# Fitting a minibinder to sarcosine oxidase subunit gamma

How can a small helical protein grip a surface that mixes exposed hydrophobic groups with charged and polar ones? It must cover the former without stranding the latter away from water or a partner. That is the problem posed by this patch of strands and loops on sarcosine oxidase subunit gamma from Rhodobacterales. Every structure and effect here is computed, and none is confirmed by experiment.

Target: MANPISALHEILRKVPSAGETAGVTLREIPSFHLTQIAAWPETLAEVSARVAQGLQEGGRAPAPGRVMALGDALMLRVEPLKYWLLSTDQPLQLPKISAEEGATLDISHARTLLSVSGPRAADLLMHYLPLDLREAAFAEGALASSAMHHVGVTLWRSGTEFHMALPRSFAATLTDLLCQSAQQYGLRLG

Starting binder, 66 residues: SSEEELYELAKEYFEENDEDPKEVAKSFYEQNKGKFKMKQIFLHIMNIDDYGLDSSSVEDLYKELQ

In silico complex, binder last:
């Protein structure tokens, strides 16, 4: 059977790619598992602890505005009562969460994920996002919800890269804008 | 599952009603309160993140309607 074509296939195929000295490297993450978890204030601590422990023995859920790497997954605190669980290798195994304490939803098909890296990645992103993305202000494990051209996006730093989750319906438009702007720094597609 | 069914009902309702999201949430609750528990309904409203209602707004509405 044919594999699904990514939302970005046509845009990325047409982009000229710079050589080894590109200021920005941009890559679509083509396959991932993403689960959204919501809980109430009175259940959040127990629900989030159970999930974190299930991902990694002794694991702790992230504080607001943070990402935690737990086992082979990332746990992201995207809103005060809402987490995301992200895995690029294996489907996630979640503990049981009762309807009284929380709700879970597979949103893998609702988001497009990008990796943005390189010495000018922060400069590129700050053109569109009202955030200070320098390492001192947006360190490893930092996460923010923001808007790019009035579209809500989620951004975090993990390893040497920025990661962006874009609503799938706007992903082609937003990625095209990023690619156009990145040309001034030299764009490499990863 | 009943979780996925409730989410799809909520999503379709919000897609079909372009009114103020808070008012859409109230009417969705009124239509479904007897079929699902109140907390269940509101947690799935909270999971709909494309329609302009953040989790604290959902929590405030839940407390208002209790």
């Amino acid at each position: 059977m044919a594999n699904p074509i990514s939302a970005l296939h046509e845009i990325l195929r047409k982009v000229p790619s710079a050589g080894e000295t590109a200021g920005v490297t941009l890559r679509e993450i083509p396959s991932f598992h993403l689960t959204q978890i919501a809980a109430w204030p009175e259940t959040l601590a127990e629900v989030s602890a159970r999930v974190a422990q299930g991902l990694q023995e002794g694991g702790r859920a992230p504080a607001p505005g943070r990402v935690m790497a737990l086992g082979d997954a990332l746990m992201l605190r995207v809103e005060p009562l809402k987490y995301w669980l992200l895995s690029t290798d294996q489907p996630l195994q979640l503990p049981k969460i009762s309807a009284e304490e929380g709700a879970t939803l597979d949103i893998s098909h609702a988001r497009t994920l990008l990796s943005v890296s390189g010495p000018r990645a922060a400069d590129l992103l700050m053109h569109y996002l009202p955030l200070d993305l320098r390492e001192a202000a947006f360190a490893e494990g930092a996460l923010a919800s923001s808007a790019m051209h009035h579209v809500g996006v989620t951004l975090w730093r993990s390893g040497t890269e920025f990661h962006m989750a874009l609503p799938r319906s706007f992903a082609a438009t937003l990625t095209d804008l990023l690619c156009q702007s990145a040309q001034q720094y030299g764009l490499r597609l990863g | 599952s009943s979780e996925e069914e409730l989410y799809e009902l909520a999503k379709e309702y919000f897609e079909e009603n372009d009114e103020d999201p808070k008012e859409v949430a109230k009417s969705f609750y009124e239509q479904n309160k007897g079929k699902f528990k109140m907390k269940q309904i509101f947690l799935h409203i909270m999971n709909i993140d494309d329609y302009g209602l953040d989790s604290s707004s959902v929590e405030d509405l839940y407390k208002e309607l209790q």

Each candidate makes swaps in the binder and is compared with the baseline, the best design so far. The first baseline is the starting binder, which the model cannot place reliably, so its residues have no assignable contacts.

## S56→D + E59→Y

Both positions lie in helix 4. Is this pair harmful or helpful to the modelled complex?

Prediction: Neither; roughly neutral. D56 rests against target P80, and Y59 against target W40, P41 and L81. An aromatic ring plausibly suits that hydrophobic patch, yet these contacts bring no clear gain, and the baseline stays.

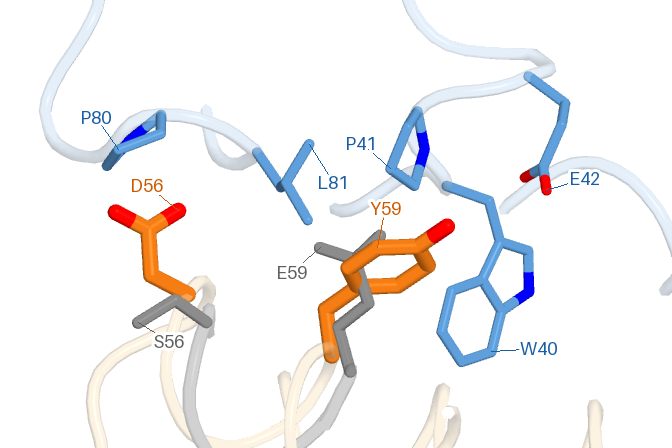
E59→Y and S56→D near target W40, P41 and P80, with old side chains gray, new ones orange and target residues blue. Dashes in these pictures mark polar contacts in a single prediction; the text goes by what most predictions agree on, which may be fewer bonds.

## K37→E + L43→Y

A loop charge reverses, and a helix 3 leucine becomes aromatic. Is predicted binding increased, decreased or unchanged?

Prediction: Decreased. No dependable pose emerges to show whether charge or bulk matters, and both swaps are dropped.

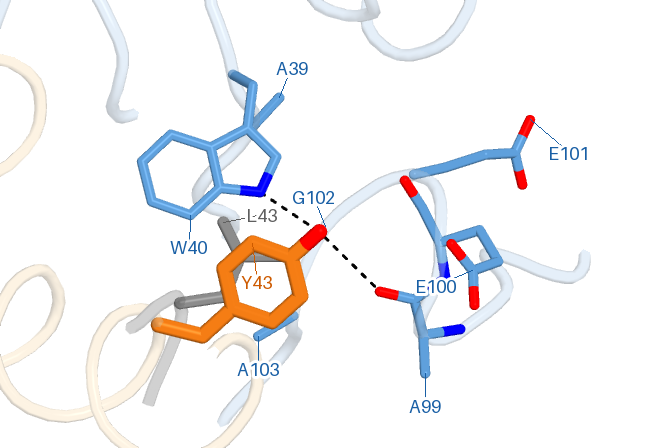
L43→Y beside target W40, A99 and G102.

## E3→Q + F42→Y + L43→V + N47→Q

Helix 1 loses a charge, while helix 3 gains a hydroxyl, a smaller hydrophobe and a longer amide. Does this weaken or strengthen predicted binding?

Prediction: It weakens it. Placement stays uncertain, so no single swap can be blamed, and none is kept.

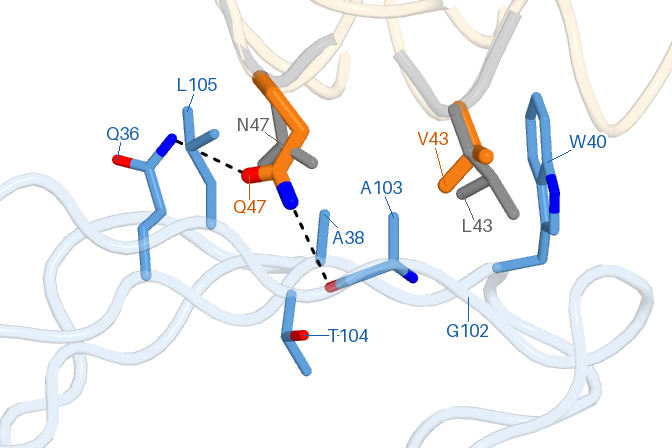
N47→Q and L43→V beside target Q36, W40 and L105.

## E3→L + F42→L + L43→K + E59→T

Helices 1 and 4 each lose an acid, and helix 3 loses a ring and gains a positive charge. What is the net effect on predicted binding?

Prediction: A net loss. There are no trustworthy contacts to explain it, and the baseline stands.

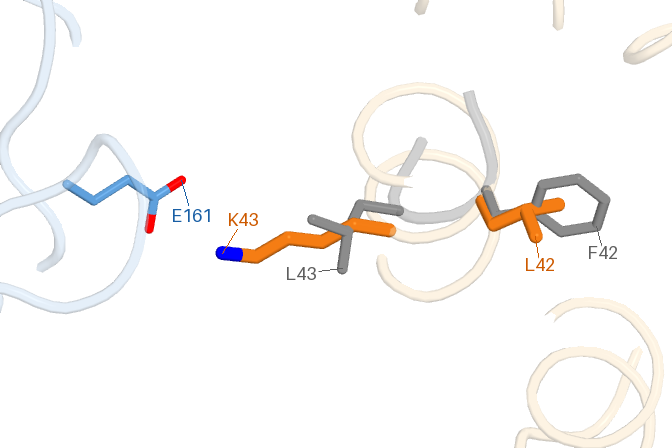
L43→K and F42→L near target E161, with the old binder laid onto the new pose.

## F42→T + D49→E + S55→A + Y62→F

Helix 3 trades a ring for a small polar group, a loop acid lengthens, and helix 4 sheds hydroxyls. Is the predicted binder better, worse or equivalent?

Prediction: Worse, and not kept. Removing hydroxyls removes hydrogen-bonding options, but the uncertain pose leaves that explanation untested.

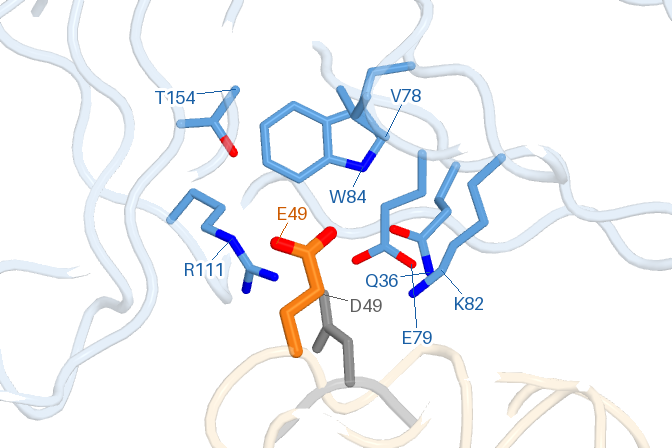
D49→E among target Q36, K82 and R111.

## K37→R + L43→E + D49→N + D54→E

Helix 3 gains an acid, while the loops get a different base, a neutral amide and a longer acid. Does this tend to improve or spoil predicted binding?

Prediction: It tends to spoil it. The binder still finds no settled position, and the set is discarded.

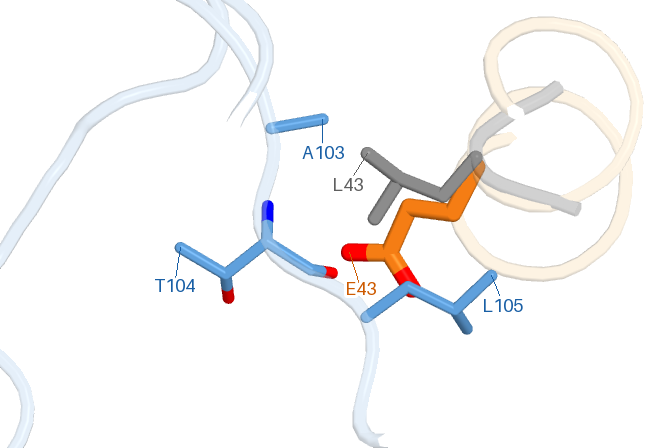
L43→E near target A103, T104 and L105, with the old binder laid onto the new pose.

## K37→R + Y62→L

The loop keeps its positive charge, and helix 4 exchanges a ring for a branched side chain. Is the modelled complex helped or harmed?

Prediction: Harmed. With no reliable pose the cause is unclear, and neither swap carries forward.

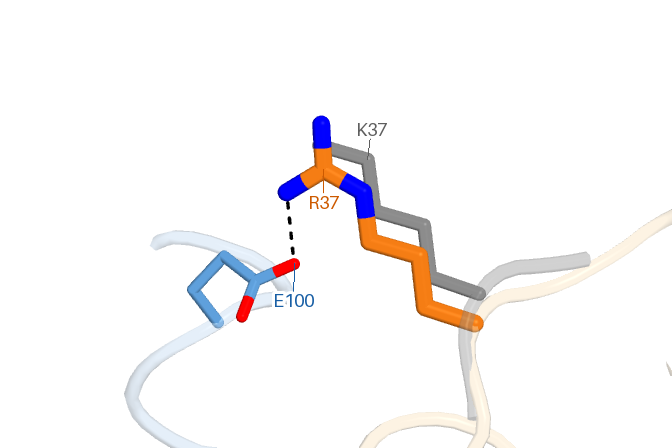
K37→R beside target E100.

## L43→R + D50→A

Helix 3 gains a positive charge, and the following loop loses a negative one. Does predicted binding rise, fall or hold?

Prediction: It falls. Docking remains too uncertain to separate the swaps, so the baseline is unchanged.

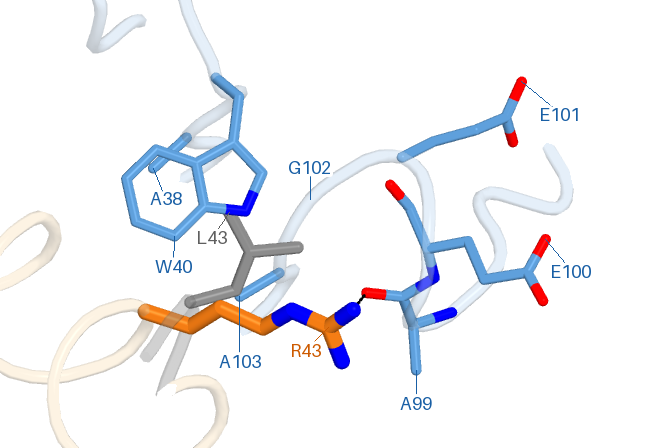
L43→R beside target W40, E100 and G102.

## Q40→D + L43→P

An acid and a proline enter helix 3. Is predicted binding weaker or stronger?

Prediction: Weaker, again without a credible pose, and the pair is dropped. Proline may disrupt the helix. More broadly, every candidate replacing L43 has lost, which suggests that leucine suits this position, although other swaps always came along.

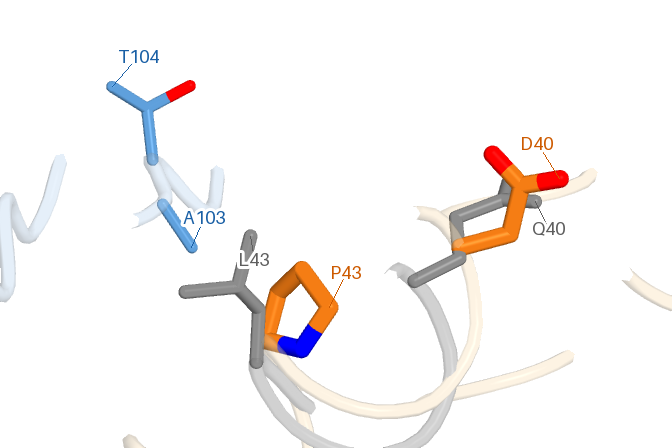
L43→P and Q40→D near target A103 and T104, with the old binder laid onto the new pose.

## E19→G + E23→K + H44→L + N47→T

A loop gains flexibility, a helix 2 charge reverses, and helix 3 becomes less polar. What is the net predicted effect?

Prediction: A net loss. No firm contacts account for it, and the starting binder remains the baseline.

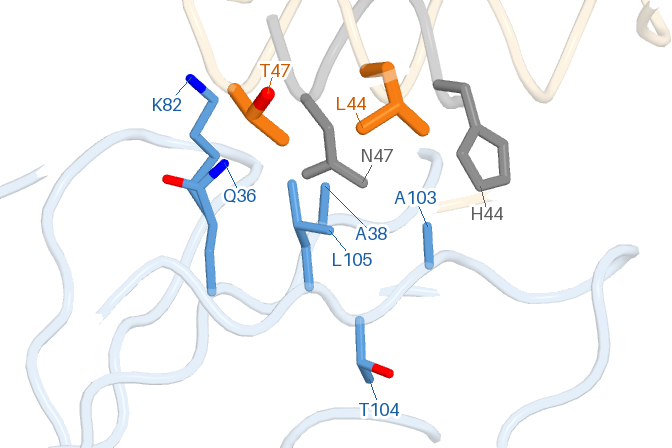
N47→T and H44→L beside target Q36, A103 and L105.

## N47→Q + E59→Y

The helix 3 amide lengthens, and a helix 4 acid becomes aromatic. Does the model give a better, worse or equivalent binder?

Prediction: Better, and this becomes the baseline. Q47 hydrogen-bonds to target Q36 through both backbone and side chain, bonds to the backbone of target A103, and lies against target A103 and L105. Y59 covers target W40, P41 and L81.

Glutamine's extra methylene probably lets its amide reach the target's strands while tyrosine shields the hydrophobic patch. Each swap appeared earlier in other company without a gain, so neither earns sole credit.

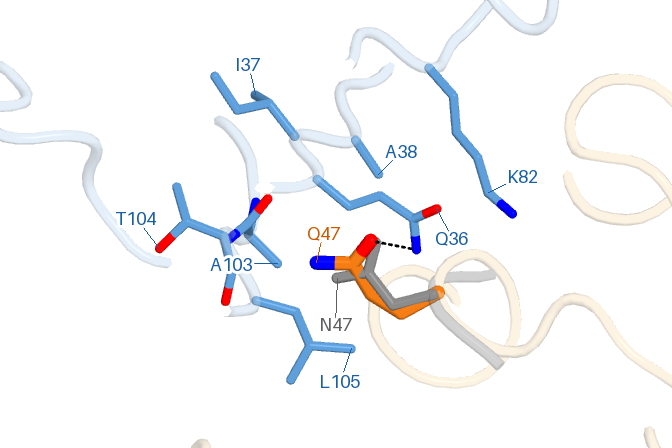
N47→Q among target Q36, A103 and L105.

## K37→S + H44→Q + M46→K + S56→D

In the baseline, loop residue K37 forms a salt bridge with target E100. In helix 3, H44 grazes target A103, while M46 nestles against target A38, W40 and L81 and makes a backbone hydrogen bond with target K82. S56 in helix 4 brushes target P80. Do these swaps tend to improve or spoil predicted binding?

Prediction: They tend to spoil it, and are dropped. The defined pose disappears. Putting lysine's charge into methionine's hydrophobic niche is a likely cause, and losing the salt bridge may contribute.

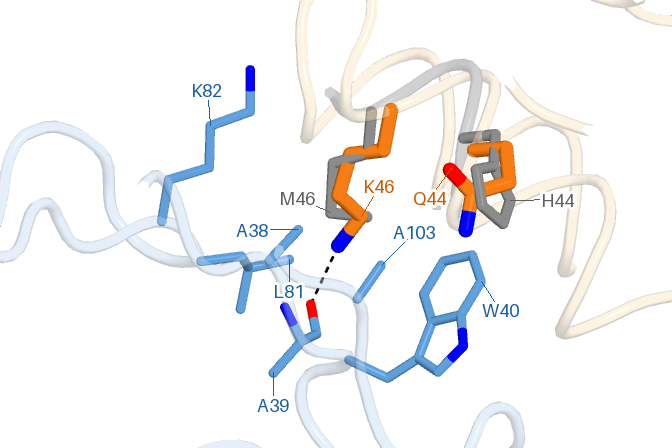
M46→K and H44→Q beside target W40, L81 and A103.

## G34→D + D49→N + D54→T + S56→D

G34 in helix 2 has no persistent target contact. In the loop, D49 pairs with target R111 and D54 skims target E79, while S56 in helix 4 only brushes target P80. Is this set harmful or helpful to the modelled complex?

Prediction: Helpful by a large margin, and all four swaps enter the baseline. N49 hydrogen-bonds to target Q36 and K82, while binder D50 takes over the salt bridge to target R111 and contacts target P167. D56 sits more fully against target P80, T54 still skims target E79, and D34 makes no lasting contact.

Elsewhere, binder Q40 gains a hydrogen bond to the backbone of target A99. Binder F42 leaves target W40, and binder L43 leaves target A39.

Neutralizing position 49 may let neighboring loop residues each find a partner instead of competing for one arginine. T54 may also ease repulsion from target E79. No swap is isolated, however, and D49→N and S56→D each appeared in an earlier loss.

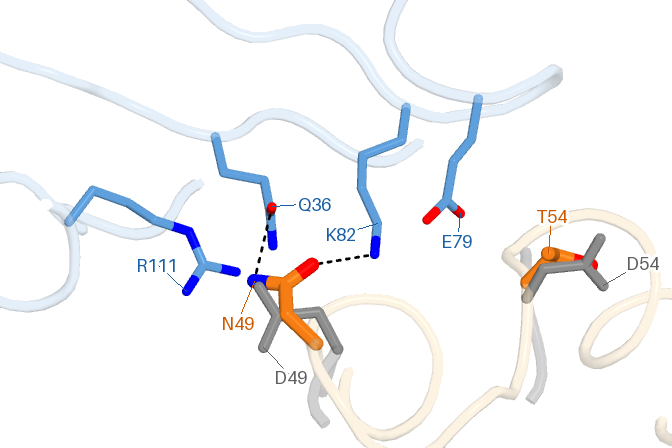
D49→N and D54→T among target Q36, E79, K82 and R111.

## I48→L + N49→D + D56→S + S57→E

In the loop, I48 lightly touches target K82, and N49 bonds to target Q36 and K82. In helix 4, D56 meets target P80, and S57 has no consistent partner. Is predicted binding increased, decreased or unchanged?

Prediction: Greatly decreased, so the baseline holds. L48 makes a backbone hydrogen bond with target K82, S56 only grazes target P80, and E57 finds no steady partner. D49 reclaims target R111, binder D50 loses target R111 and P167, and binder Q40 loses its bond to target A99. Binder F42 and L43 regain their former contacts.

The earlier arrangement returns although D34 and T54 remain, suggesting that N49, D56 or both underlie the more favorable one.

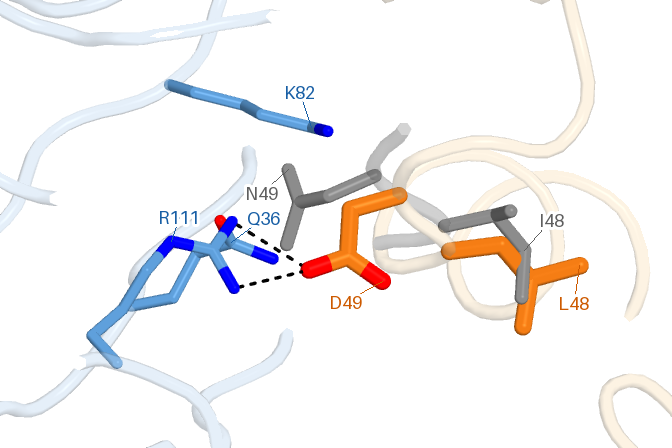
N49→D and I48→L beside target Q36, K82 and R111.

## E16→K + D34→G + Q47→N + Y59→E

E16 in helix 1 and D34 in helix 2 have no regular target contacts. Q47 in helix 3 engages target Q36, A103 and L105. Y59 in helix 4 covers target W40, P41 and L81 and hydrogen-bonds to target E42. Does this set weaken or strengthen predicted binding?

Prediction: It weakens it greatly and is discarded. The model can no longer place the binder. Asparagine probably falls short of its partners, while glutamate trades an aromatic cover for a negative charge near target E42. Their separate costs remain unknown.

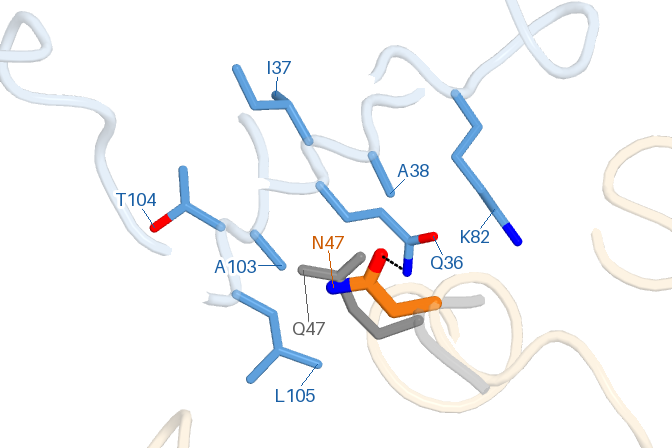
Q47→N among target Q36, A103 and L105.

## What this target wants

The best design carries G34→D + N47→Q + D49→N + D54→T + S56→D + E59→Y. It has a confidently modelled interface and is predicted to bind far better than the start.

Final binder: SSEEELYELAKEYFEENDEDPKEVAKSFYEQNKDKFKMKQIFLHIMQINDYGLTSDSVYDLYKELQ

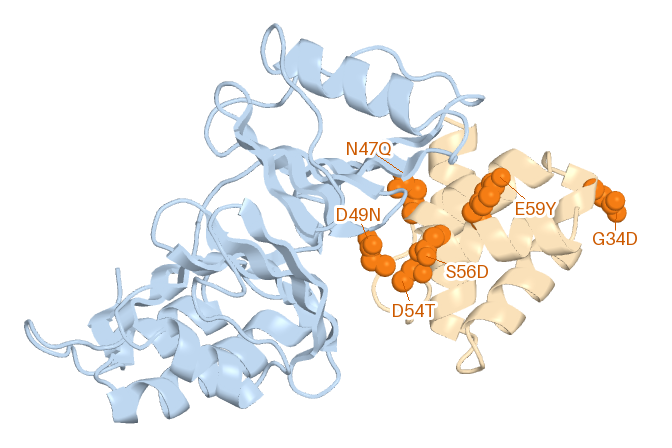
The final complex, with the target pale blue, the binder pale orange and side chains that differ from the start as orange spheres.

The predictions favor surrounding target W40 with hydrophobic and aromatic side chains: binder L43, M46, Y59 and Y62, helped by K39. Binder Y7 adds contact with target L105.

They also favor well-placed polar groups. Binder position 47 suits a long amide reaching target Q36 and A103, position 49 a neutral amide for target Q36 and K82, and position 50 an acid for target R111. Binder S55 hydrogen-bonds to target E79 and the L81 backbone, while D56 rests on target P80. Binder K39 and Q40 bond to the backbone of target E100 and A99, respectively.

The predictions argue against replacing binder L43, putting charge at 46 or 59, shortening Q47, or placing an acid at 49 beside D50. Because swaps always came in groups, each of these preferences is an inference.